The starting design was a 66-residue minibinder that laid a three-stranded sheet against an RNA 2',3'-cyclic phosphodiesterase from Paracoccaceae. No binder described here was made or assayed; all structures and effects on binding are predictions.

Target sequence: MRSFLALPLPDDLAAQLAGFAGRLRVGRAMPEENIHLTLAFLGEQPVQALEDLNTELEVWRAPPATVDLAGLITMGGVVPSVLALKADGVDALHNQVKQVIRRAGITLPHRRFRGHVTLARLPHTPTANDAPALGRALEAHGAIRYPTVTLDTLSLYRSDLRPDGARYQRLADYPLRG

Starting design: MFTKEERKKARAEAKRMMKEMNRKGLDITYGVVVDDPDDPDRFIFYAWDKNGRLTEKSISIARVLR

The predicted pose of the binder on its target:
Amino acid sequence: MRSFLALPLPDDLAAQLAGFAGRLRVGRAMPEENIHLTLAFLGEQPVQALEDLNTELEVWRAPPATVDLAGLITMGGVVPSVLALKADGVDALHNQVKQVIRRAGITLPHRRFRGHVTLARLPHTPTANDAPALGRALEAHGAIRYPTVTLDTLSLYRSDLRPDGARYQRLADYPLRG
Amino acid sequence: MFTKEERKKARAEAKRMMKEMNRKGLDITYGVVVDDPDDPDRFIFYAWDKNGRLTEKSISIARVLR
């Protein structure tokens, strides 16, 4: 089961970001229901490993995250696969979540963490028009900022990769100290 | 916020960087200079090669004002 941990955004902010992503006209814009702040990709995990993670997360406690969403970034390698909004204020939470994942017996590859909200998926094989489209978006909106937001829920998602995009199922929610 | 003159100098620095990258064989075909969202004293130069590979370079405002 392919899965990840994320912070859902308030409905009005998710709608605002989906509208913004659509107006950029870059790649395939994320639909509102798929807008979230990614904390950890788990990759393919056995159902038992996710059950053990759920047990650990149910008893784990952490405070809500105060998050700043500001700046456009690219991610996913030297040919970028993602245009995202940079998210600051989640490094401590990410580190705590990694410890919970490890306590559940899940080993993840070492990766540099970059808090982000995916706005659009970029073509795997870009054409001549893709760099100018992305460059115009970065030029026009690269310094965009949103008001500070407090996020109070960590969620476990199932990811189902399909030809027309990823479909996400929210499996569990864990309140951040409430 | 950067002035028109600061942006002009940053674009000139990006052109020098692009020439140097292309002297090294990187085949840069497109680039833009934008404000660094994390540092009010820096720009980012985004540079694409002919294959869609993206390189990011930092440009300091203090350096371009000399």

Binder residues Y30, V32 and V34 on the first strand, with Y46 and W48 on the second, covered a target helix from A131 to E139. On the third strand, L54 lay against target T74 and P80 and made a backbone hydrogen bond with target V78. In a binder loop, P37 rested on target G71, while D38 formed a salt bridge with target K86 but sat near the like-charged target D88.

## Round 1: G52M

G52M scored above the starting design and became the working design. Glycine, on the binder's third strand, had only grazed the target. Methionine reached the target loop at P126, T127 and A128, and that added nonpolar contact probably outweighed the loss of binder W48's contact with target L138.

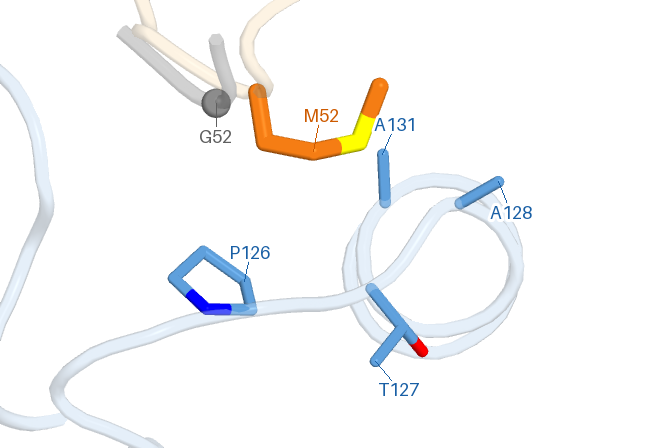
G52M beside target P126, T127, A128 and A131, with the old side chain gray, the new one orange and target residues blue. Dashes in these pictures mark polar contacts in a single prediction; some don't hold up in repeat predictions, and the text doesn't count them.

## Round 2: V32Q

V32Q came out far behind in the prediction and was dropped. Valine had sat against target G135, where the lack of a side chain lets a partner approach the helix closely. The variant could not be placed reliably, perhaps because a longer, polar side chain fitted that tight spot badly.

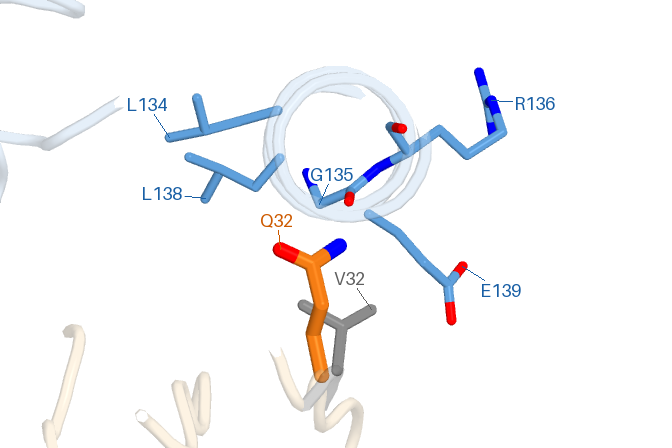
V32Q, laid onto the earlier design's pose, near target G135, L138 and E139.

## Round 3: R11H/L54V

R11H/L54V scored far below the working design and was discarded. Binder R11, in the first helix, had made no consistent target contact, whereas L54 had held target V78 and P80. Shorter, branched valine may have weakened that grip, but the model settled on no dependable arrangement, and neither substitution could be blamed alone.

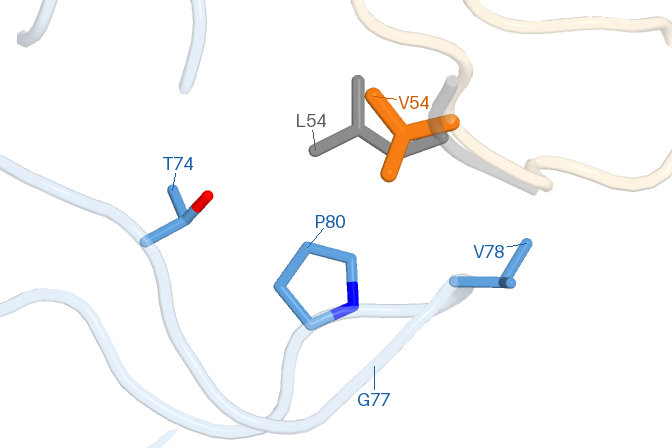
L54V with target T74, V78 and P80.

## Round 4: V34L/L54A

V34L/L54A was predicted to be very harmful and was not kept. Binder V34 had touched target L138 and E139. Leucine might have crowded the helix there, or alanine at 54 might have fallen short of target P80. With the binder's placement left uncertain, the two effects could not be separated.

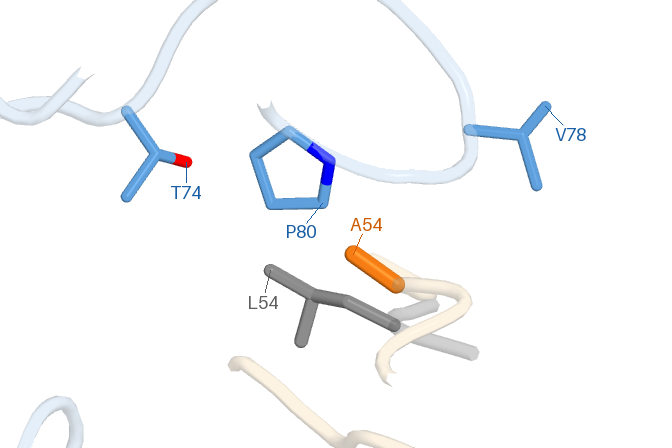
L54A with target T74, V78 and P80.

## Round 5: Y46N/L54R

Y46N/L54R scored about level with the working design, which stayed unchanged. Asparagine gave up most of tyrosine's contact with target L138. Arginine lost the contact with target P80 but kept the backbone bond to V78 and added a hydrogen bond to T74. Binder P37 also met target I73, and binder D38 escaped target D88. Gains may have offset losses; in this pairing, leucine was dispensable.

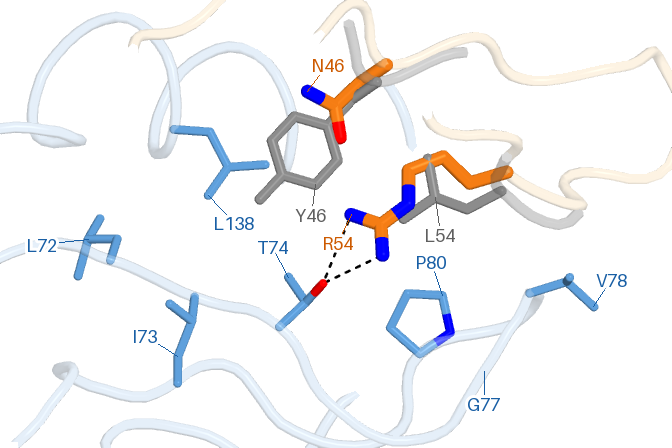
L54R and Y46N among target T74, V78, P80 and L138.

## Round 6: V32Y

V32Y scored far below the working design and was rejected. Valine's close contact with target G135 gave way to no trustworthy model of the complex. An aromatic ring failed as glutamine had, suggesting that the position had little room to spare.

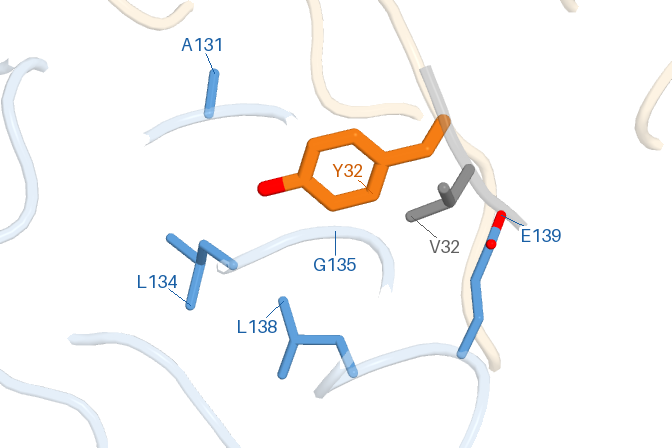
V32Y beside target L134, G135, L138 and E139.

## Round 7: M52K

M52K was predicted to be strongly harmful, so methionine stayed. It had covered target P126, T127 and A128, but with lysine the binder found no convincing position. The two side chains are similar in length, which pointed to lysine's charge as a poor match for this largely nonpolar patch.

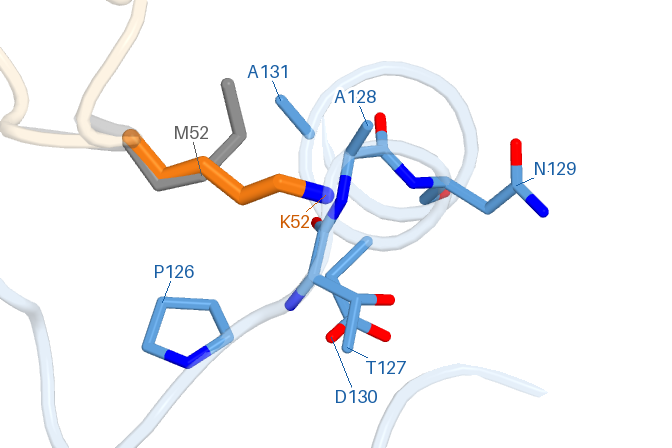
M52K, laid onto the earlier design's pose, beside target P126, T127 and A128.

## Round 8: Y46F/M52G

Y46F/M52G came out behind in the prediction and was set aside. Phenylalanine kept tyrosine's contact with target L138, while glycine gave up the hold on target P126, T127 and A128. Given round 1, losing methionine was the likelier cause, though Y46F was not tried alone.

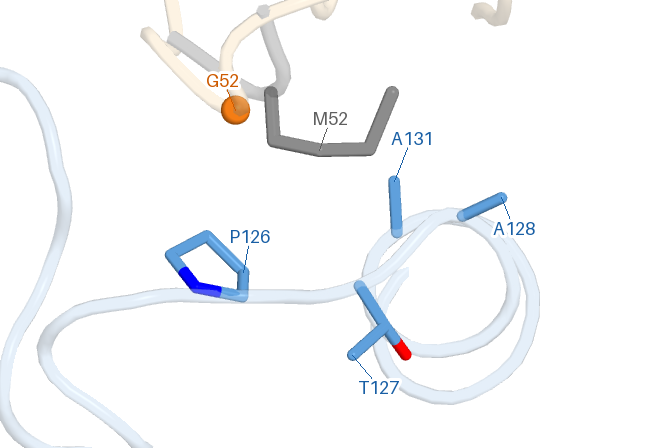
M52G with target P126, T127, A128 and A131.

## Round 9: D39N/Y46M

D39N/Y46M came out ahead in the prediction, and both substitutions entered the working design. Binder loop position 39 had no lasting target contact before or after. Methionine kept tyrosine's contact with target L138, a natural partner for a flexible, nonpolar chain. Binder P37 gained target I73, D38 no longer sat near target D88, and W48 lost target G135. Relief of repulsion may have helped, but similar loop changes brought no net gain in round 5, and neither substitution was isolated.

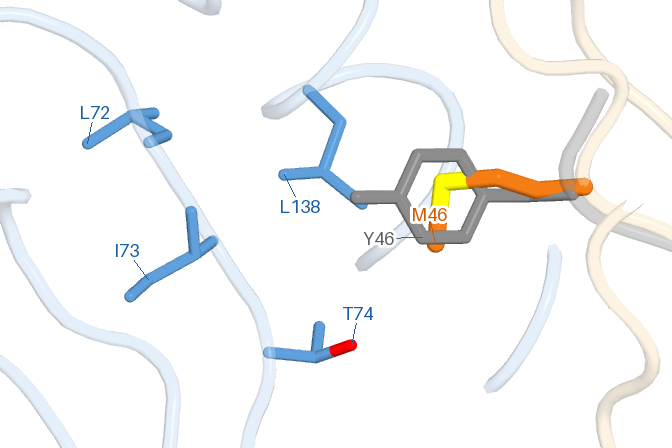
Y46M with target L72, I73, T74 and L138.

## Round 10: D38S

D38S scored below the working design and was dropped. Aspartate by then formed salt bridges with both K86 and R114 of the target. Serine made neither and only brushed K86, while binder P37 slipped from target I73 to G71. The lost charge pairing was the probable cost.

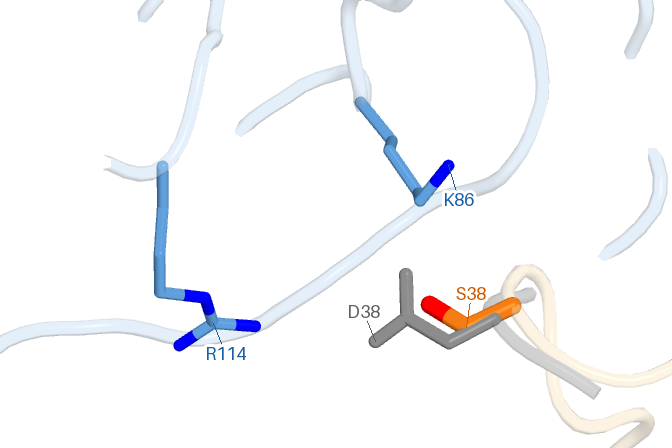
D38S facing target K86 and R114.

## Round 11: F2R

F2R was predicted to be helpful and was carried forward. Neither residue, near the binder's N-terminus, made regular contact with the target, although binder V32 gained a contact with target E139. Arginine may suit an exposed site better than phenylalanine, but the contacts did not clearly explain the gain.

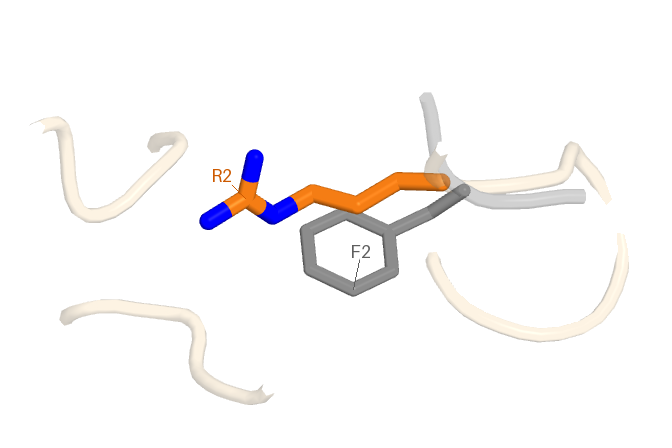
F2R, with no target residue close enough to be drawn.

## Round 12: E56R

E56R was predicted to be harmless but no improvement, and was not adopted. Glutamate on the binder's third strand had scarcely reached target T74, whereas arginine hydrogen-bonded to it. Such a bond may earn little when water can satisfy the same groups.

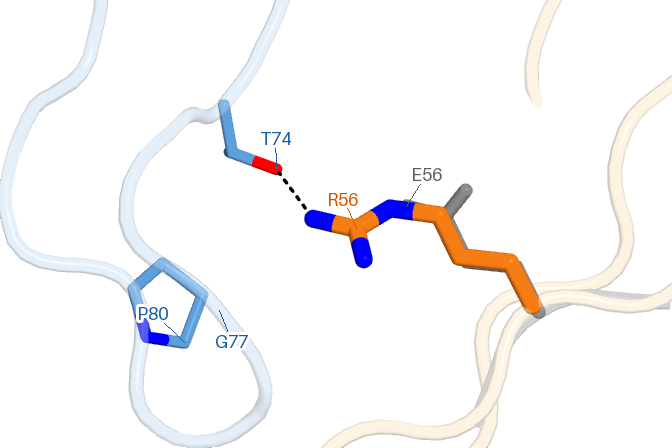
E56R near target T74, G77 and P80.

## Round 13: L26I

L26I came out roughly even in the prediction, and leucine was retained. This binder loop position did not engage the target with either side chain. Binder D38 settled against target K86, already its salt-bridge partner, to no evident benefit.

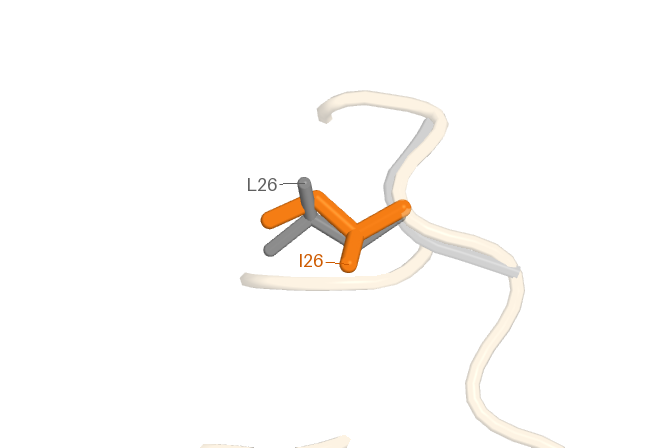
L26I, with no target residue near enough to be shown.

## Round 14: D38N

D38N was predicted to be harmful and was not kept. Asparagine has nearly aspartate's shape, yet it lost the salt bridges to target K86 and R114 and merely skimmed K86. Together with the serine result, this argued that the negative charge itself mattered.

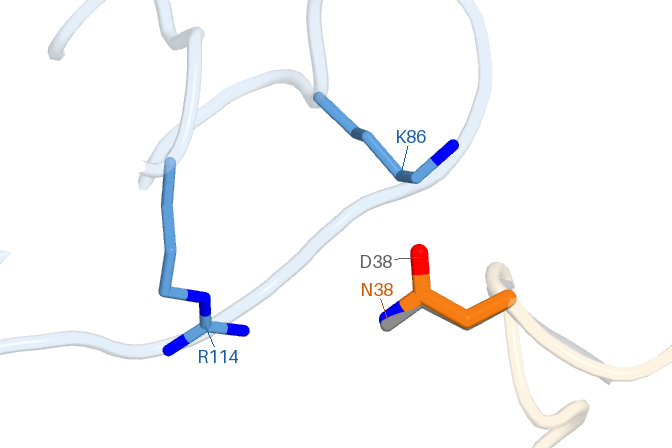
D38N facing target K86 and R114.

## Round 15: K15E/E56R

K15E/E56R scored below the working design and was discarded. R56 again hydrogen-bonded to target T74. Since E56R alone had been neutral, the loss pointed to K15E or to the combination. Position 15, in the binder's first helix, had no persistent target contact either way, so the contacts left the result unexplained.

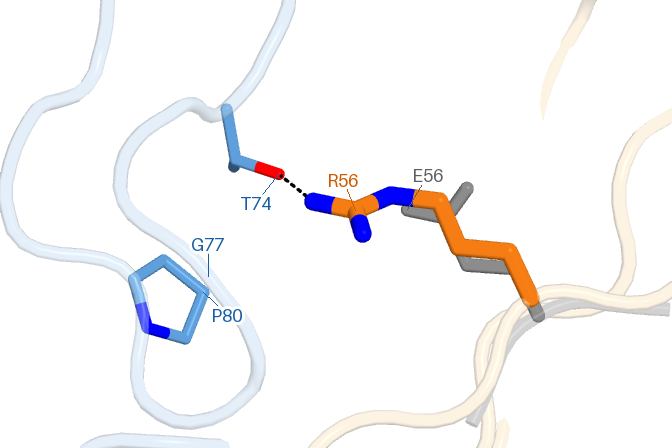
E56R with target T74, G77 and P80.

## Round 16: W48L

W48L came out far behind in the prediction, and tryptophan stayed. It had lain across target A131 and L134; leucine touched L134 and L138 instead, and the binder shifted. Binder V32 lost target G135, V34 lost L138 and P37 lost K86. New contacts from V34 and P37 to target A143, and a salt bridge from D38 to target R145, did not compensate. The broad ring apparently held the sheet in register.

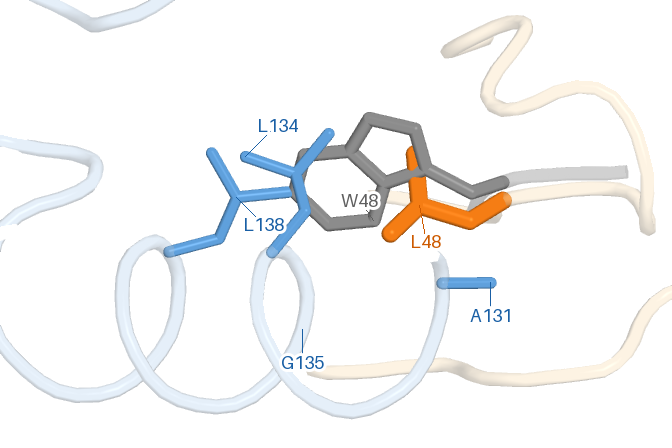
W48L, with the old binder laid onto the new pose, beside target A131, L134, G135 and L138.

## Round 17: D35P

D35P scored below the working design and was rejected. Proline made fuller contact with target G142 and A143, which aspartate had only skirted, and binder D38 rested against target K86. The added contact did not account for the loss. Proline restricts the backbone and lacks an amide hydrogen, so it may have strained the binder's first strand.

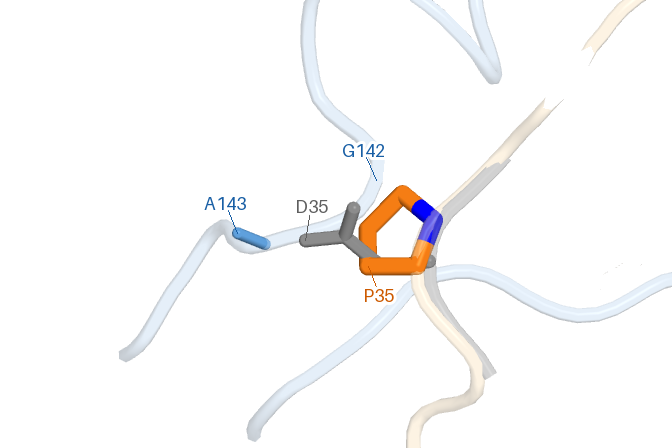
D35P beside target G142 and A143.

## Round 18: V32R

V32R was predicted to be very harmful and was dropped. Arginine kept valine's contacts with target G135 and E139 and added a salt bridge to E139, which binder V34 also touched again. However, it put a positive charge near target R136. Repulsion may have contributed, but bulk better explained why glutamine, tyrosine and arginine all fared so poorly.

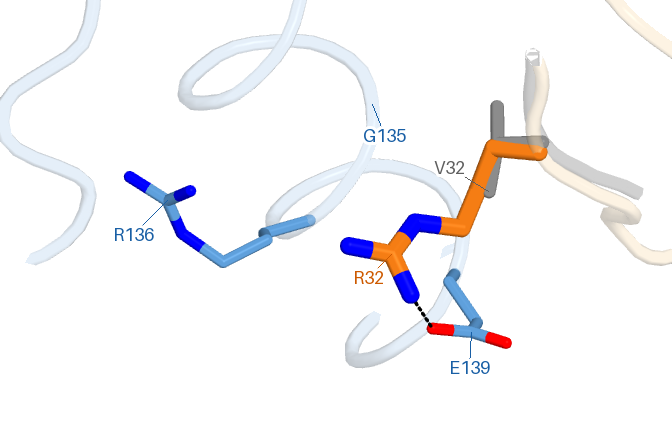
V32R with target G135, R136 and E139.

## The resulting design

The best design carried F2R/D39N/Y46M/G52M and scored far above the start, with a confidently predicted interface. In that model, binder R11 also formed a salt bridge with target E139.

Final design: MRTKEERKKARAEAKRMMKEMNRKGLDITYGVVVDDPDNPDRFIFMAWDKNMRLTEKSISIARVLR

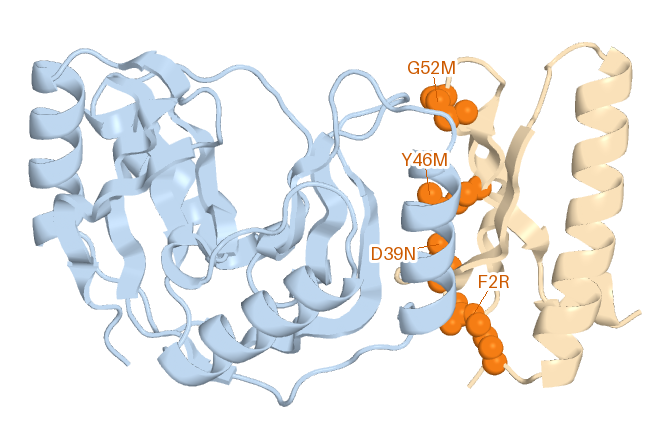
The whole final complex, with the target pale blue, the binder pale orange and side chains that differ from the start as orange spheres.

The predictions favored a largely nonpolar sheet fitted closely to the target helix. That meant a compact valine at binder position 32 over target G135 and a broad tryptophan at 48 over target A131 and L134. Binder Y30 covered target A131 and P132, and V34 and M46 covered target L138, though their individual contributions were not established.

Around that core, the predictions favored methionine at binder position 52 against target P126 to A128, and a negative charge at 38 between target K86 and R114. Position 54 made a backbone bond to target V78 with either leucine or arginine; shorter residues appeared only in pairs that fared badly.

The changes to avoid, by these predictions, were enlarging 32, shrinking 48, placing lysine or glycine at 52, neutralizing 38 and putting proline at 35. An extra hydrogen bond or salt bridge did not by itself improve predicted binding.